Designing an antibody Fv against a DUF1488 family protein

The target is a bacterial DUF1488 family protein: MKLTIRQKIVARDDRTVFILSGHDLAGSEIYCVLSVAIDRLEPCLEALDRDGFEPAAWGEVLVHGIGRPSDFQLNGIKERFGLVE

The starting Fv, with its heavy (HC) and light (LC) chains each numbered sequentially: VH: EVQLQESGPGLVQPSQSLSITCTVSGFSLTSYAVHWVRQSPGKGLEWLGVIYGDGTIYYNAAFISRLSISKDNSKSQVFFKMNSLQTNDTAIYFCVRIGLRYGALAYWGQGTLVTVSA VL: DVLMTQTPLSLPVSLGDQASISCRSSQTDSGFILYNYLEWYLQKPGQSPKLLIYKVSNRASGVPDRFSGSGSGTDFTLKISRVEAADLGVYYCFQFGHNSYTFGGGTKLEIK

All structures and binding outcomes here are predictions, untested by experiment.

Q: What does HC I98M + LC Y101L, in CDR-H3 and CDR-L3, do to the starting design?

A: It brings a large predicted loss. HC I98 packs against target E79 and LC Y101 against target F72, but the variant cannot be placed reliably, so its contacts are unknown. Either mutation could be responsible.

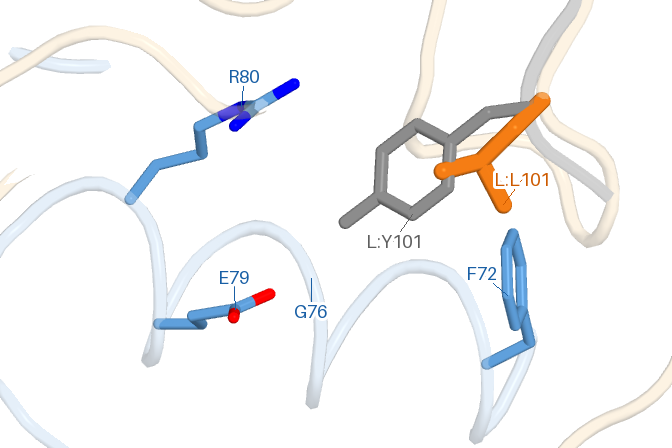
LC Y101L overlaid on the starting pose near target F72 and R80, with the old side chain gray, the new one orange and target residues blue. The close-ups each come from a single predicted structure, whose polar contacts are dashed; only those that persist from model to model count as bonds in the text.

Q: How does LC Y37M + LC F96L, in CDR-L1 and CDR-L3, fare?

A: It is predicted to bind more tightly and becomes the running best. The methionine keeps the tyrosine's contacts with target R80 and F81 and adds V63. At LC 96, packing shifts along the target helix from G76, I77 and R80 to F72, Q73 and G76. Neighboring LC Y35 and LC N36 gain contacts with the target's L62–G65 strand, suggesting that slimmer hydrophobic side chains let the loop settle more snugly.

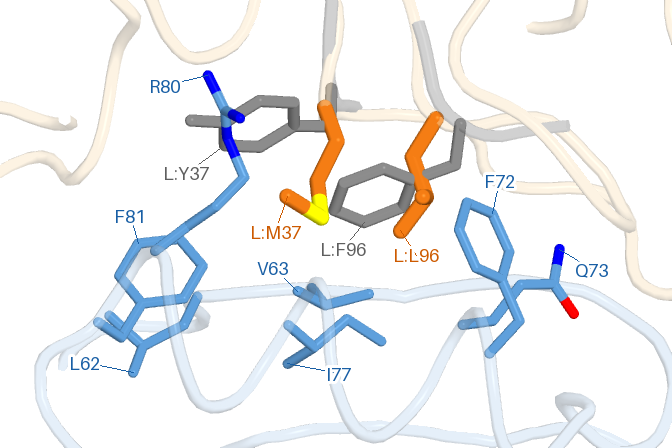
LC Y37M and LC F96L with target V63, F72, Q73, R80 and F81.

Q: What comes of HC I98K + LC S100I, in CDR-H3 and CDR-L3?

A: This is a poorer predicted binder. The lysine packs against target E79 as isoleucine does, but forms no salt bridge, while LC 100 only grazes target F72 either way. An unpaired charge might be costly, though the contacts leave the cause open.

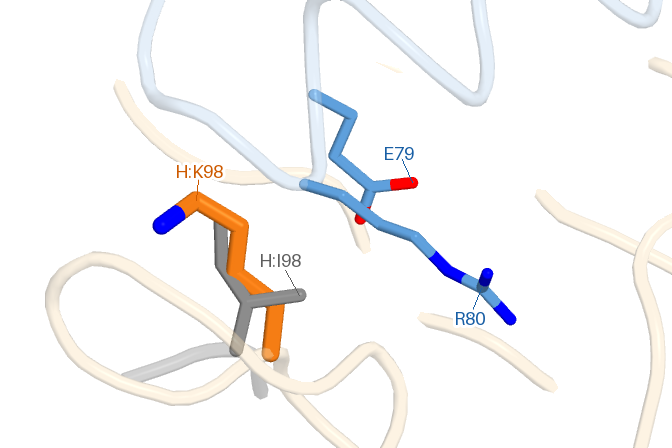
HC I98K beside target E79 and R80.

Q: And LC N36R + LC S100G, in CDR-L1 and CDR-L3?

A: Predicted binding is about the same, and the running best stays. The asparagine hydrogen-bonds to the backbone of target L62 and H64, whereas arginine merely brushes that strand, so those bonds appear dispensable. LC 100 remains marginal.

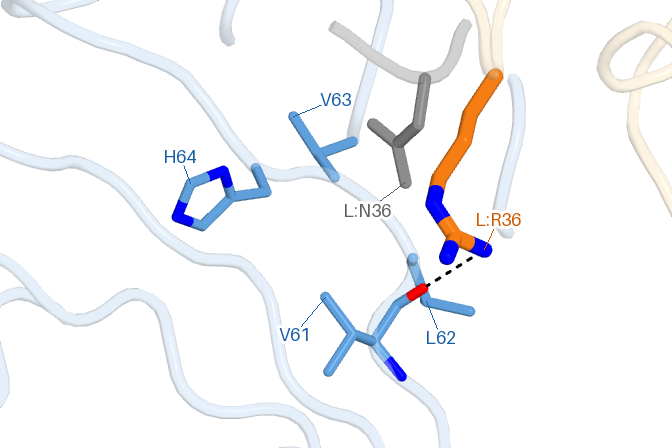
LC N36R along target V61–H64.

Q: What happens with HC Y32I + LC G31V, in CDR-H1 and CDR-L1?

A: There is no clear predicted change, so neither is kept. HC 32 loses a faint contact with target R12, and the valine gains faint ones with target I66–R68. Both positions seem peripheral.

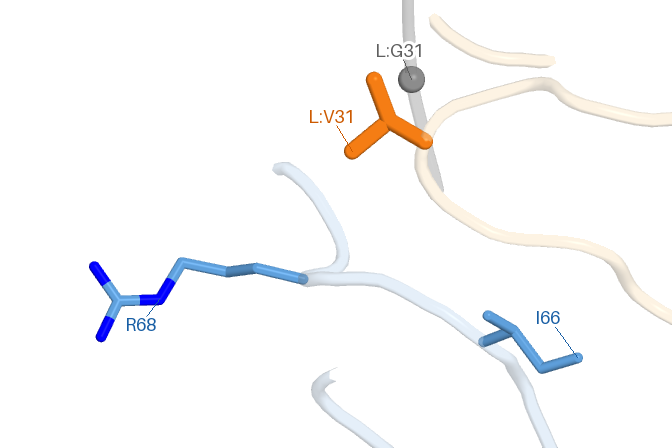
LC G31V near target I66 and R68.

Q: Where does HC Y52F + LC I33S, in CDR-H2 and CDR-L1, lead?

A: To a predicted loss. Phenylalanine still packs against target N75 and E79 and adds G76, and serine preserves the backbone hydrogen bond to target I66. These contacts do not explain the result.

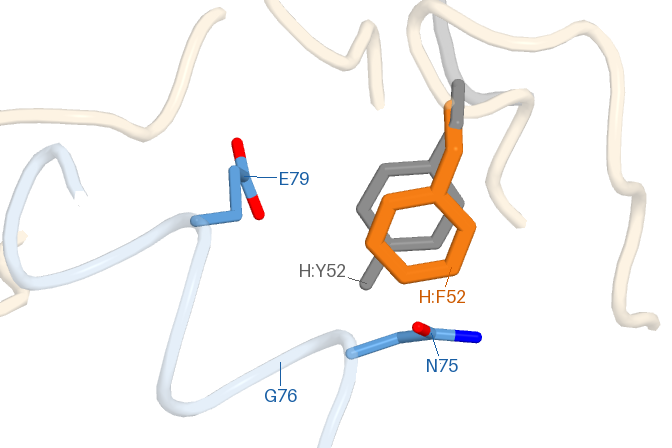
HC Y52F with target N75, G76 and E79.

Q: What about LC E39L + LC S100Y, in CDR-L1 and CDR-L3?

A: It is predicted to bind far more weakly, and no dependable pose emerges. Leucine cannot make the glutamate's salt bridge with target R80, a plausible cause, although a bulky tyrosine near target F72 may also contribute.

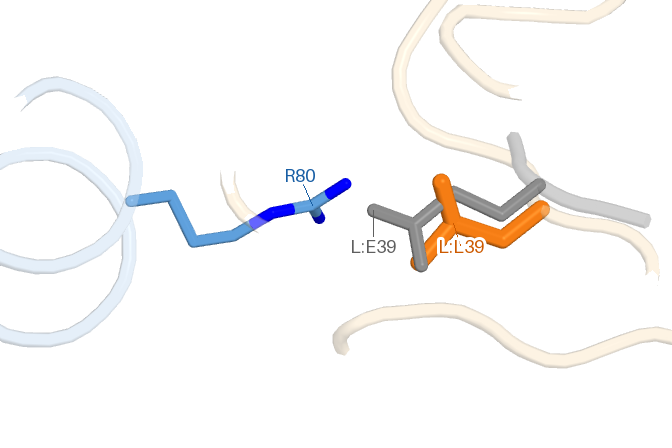
LC E39L beside target R80.

Q: How does LC F32I + LC F94N, in CDR-L1 and CDR-L3, compare?

A: It is level with the running best in predicted binding and is set aside. Isoleucine retains most of the phenylalanine's packing, including target Y31, I66 and P69, and its backbone hydrogen-bonds to target Q73. A ring thus seems unnecessary here. LC 94 hardly reaches target R80 in either form.

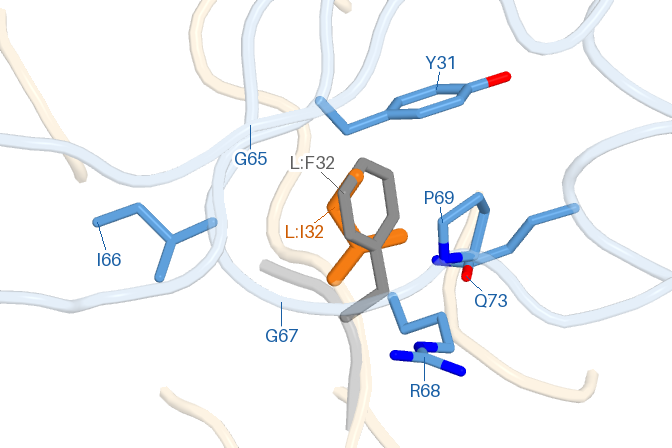
LC F32I among target Y31, G65–P69 and Q73.

Q: What follows from LC L96I + LC H98Y, both in CDR-L3?

A: The prediction holds steady, and the running best stands. Isoleucine covers target F72, Q73 and G76 just as leucine does. Tyrosine adds packing on target S70 and keeps the hydrogen bond to it, which comes from the binder's backbone and needs no particular side chain.

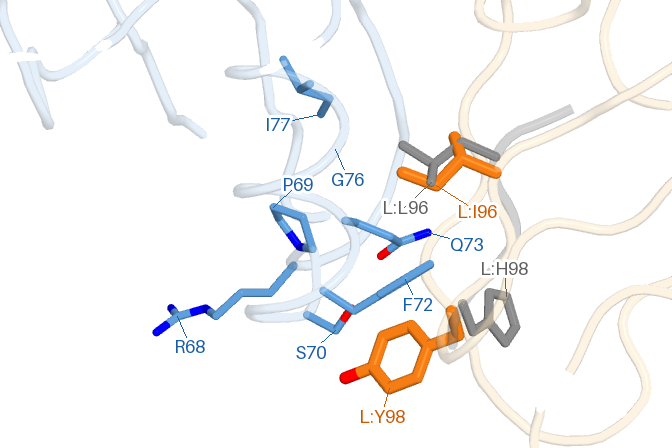
LC L96I and LC H98Y with target S70, F72, Q73 and G76.

Q: What is the effect of HC A33L + HC Y52R, in CDR-H1 and CDR-H2?

A: The variant is predicted to bind more weakly. Leucine packs on target E79, which alanine only skims, and arginine forms a salt bridge with it. However, HC 52 leaves target N75, HC H35 loses its hydrogen bond to target E79, and LC K55 loses its salt bridge to target E60. Crowding around E79 may cost more than the new charge pair returns.

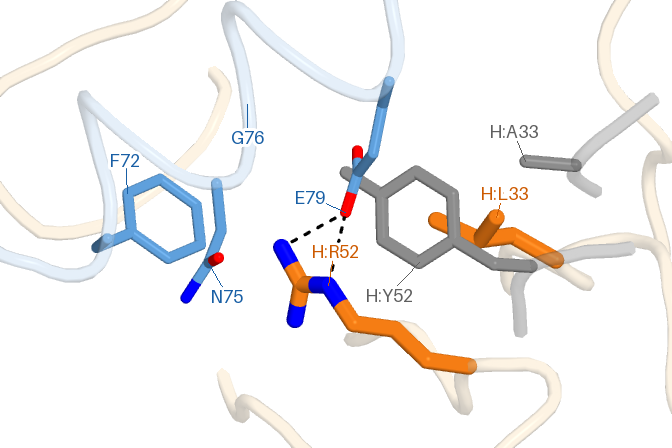
HC A33L and HC Y52R around target N75 and E79.

Q: What does HC G99S + HC A106G, both in CDR-H3, bring?

A: A predicted gain, making this the running best. Neither position holds a lasting target contact before or after, and HC G103 even loses one hydrogen bond to target R80. The contacts offer no explanation; altered loop shape or flexibility is a possibility.

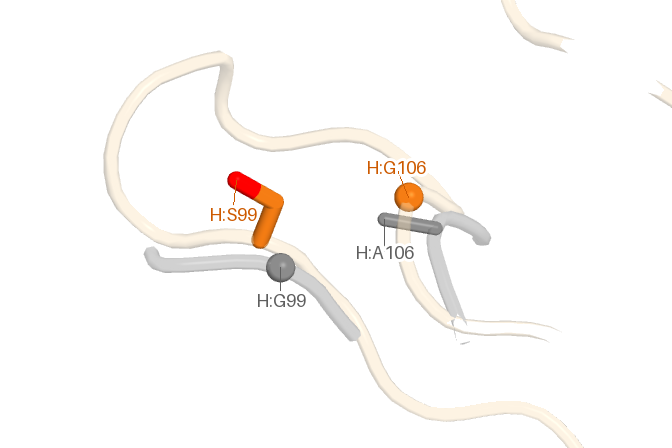
HC G99S and HC A106G, with no target residue near enough to draw.

Q: How does LC G31I + LC N36D, both in CDR-L1, turn out?

A: Predicted binding barely moves, and the pair is dropped. LC 31 still just grazes target I66. Aspartate hydrogen-bonds to target H64 but gives up the asparagine's packing and bonds to the strand backbone. The salt bridge from LC K55 to target E60 also disappears.

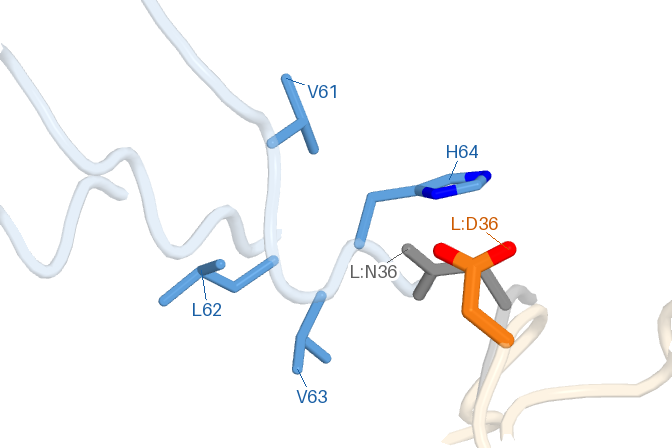
LC N36D, from the pair with LC G31I, along target V61–H64.

Q: And HC S31T + LC N36D, in CDR-H1 and CDR-L1?

A: This is a predicted tie, leaving the running best in place. Threonine keeps the serine's backbone hydrogen bond to target R12. Aspartate now packs on target V63 and bonds to H64. LC K55 again parts from target E60, suggesting that this salt bridge is not essential.

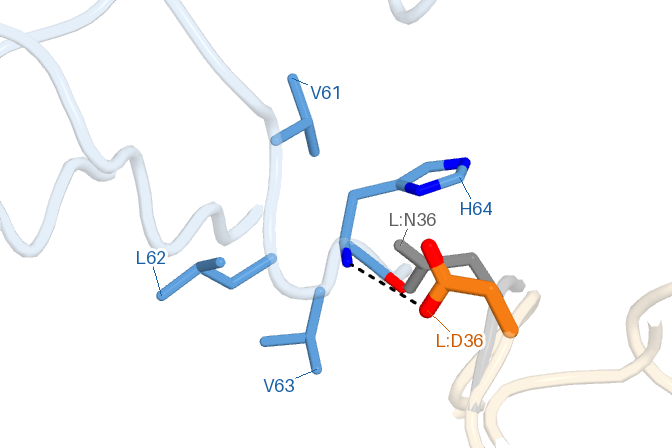
LC N36D, from the pair with HC S31T, along target V61–H64.

Q: What results from HC Y32S + HC G103D, in CDR-H1 and CDR-H3?

A: A poorer predicted binder. HC 32 loses its slight contact with target R12, as happened harmlessly with isoleucine. Aspartate keeps the backbone hydrogen bond to target R80 and adds packing on R80 and F81, but no salt bridge. Burying an acid or losing glycine's flexibility may be the cost.

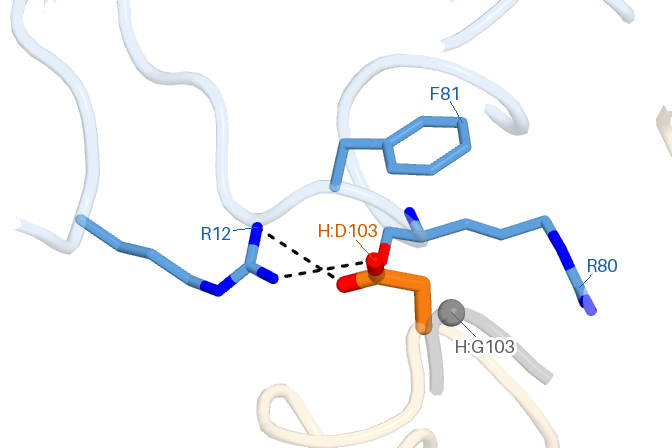
HC G103D with target R12, R80 and F81.

Q: How does LC F32T + LC L96R, in CDR-L1 and CDR-L3, perform?

A: The predicted loss is large. Threonine only brushes target G65 and I66, giving up the phenylalanine's broad packing. Arginine abandons the leucine's contacts with target F72 and Q73 and puts a positive charge near target R80, whose hydrogen bond with HC G103 disappears. Lost hydrophobic contact and repulsion could both contribute.

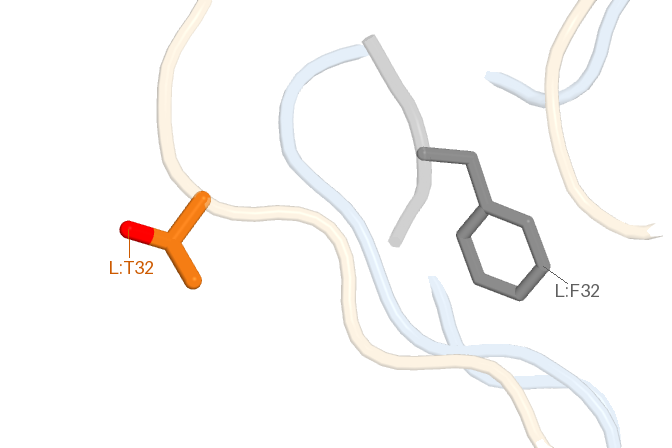
LC F32T, with the earlier binder overlaid on the variant's pose and no target residue near enough to draw.

Q: What does LC F32L + LC H98K, in CDR-L1 and CDR-L3, do?

A: It is predicted to bind more tightly and becomes the running best. Leucine keeps most of the phenylalanine's packing, and its backbone gains a hydrogen bond to that of target R68. Lysine retains the backbone bond to target S70. Leucine may fit this loop better, but the mutations' separate effects are unknown.

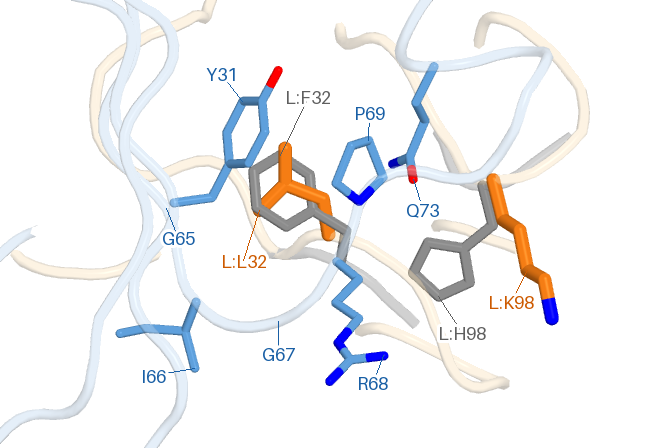
LC F32L and LC H98K with target Y31, G65–P69 and Q73.

The overall best carries HC G99S + HC A106G + LC F32L + LC Y37M + LC F96L + LC H98K. It is a far better predicted binder than the start, with moderate confidence in its modelled interface.

Its sequence is: VH: EVQLQESGPGLVQPSQSLSITCTVSGFSLTSYAVHWVRQSPGKGLEWLGVIYGDGTIYYNAAFISRLSISKDNSKSQVFFKMNSLQTNDTAIYFCVRISLRYGALGYWGQGTLVTVSA VL: DVLMTQTPLSLPVSLGDQASISCRSSQTDSGLILYNMLEWYLQKPGQSPKLLIYKVSNRASGVPDRFSGSGSGTDFTLKISRVEAADLGVYYCFQLGKNSYTFGGGTKLEIK

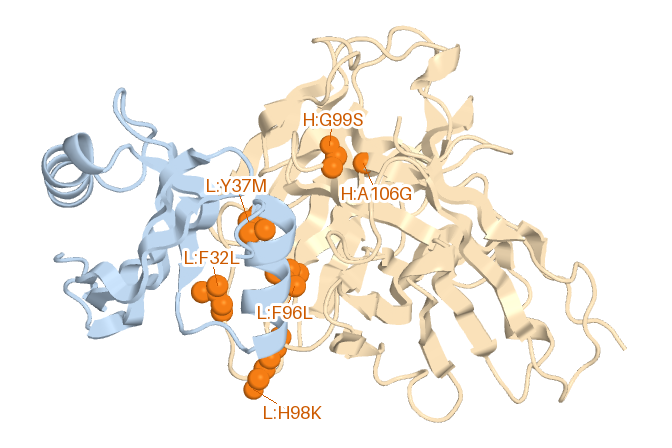
The final complex, target pale blue and binder pale orange, with side chains that differ from the start as orange spheres.

The predictions favor a binder that grips both the target's F72–F81 helix and its V61–I66 strand. On the light chain, they favor medium-sized hydrophobic side chains: leucine at LC 32 against target Y31 and G65–P69, methionine at LC 37 against target V63, R80 and F81, and leucine or isoleucine at LC 96 against target F72, Q73 and G76. LC I33 and LC Y35 pair with the strand through their backbones, while LC 31 and LC 36 tolerate varied side chains.

Along the helix, they favor keeping acidic LC E39 opposite target R80, aromatic HC W47, HC Y58 and LC Y101 on target F72, and HC H35, HC Y52 and HC I98 around target E79. In CDR-H3, they favor retaining HC G103 alongside HC S99 and HC G106.

Because mutations came in pairs, the cautions are inferences. The predictions argue against crowding target E79, placing positive charge beside target R80, removing that arginine's acidic partner, or putting a small polar residue at LC 32.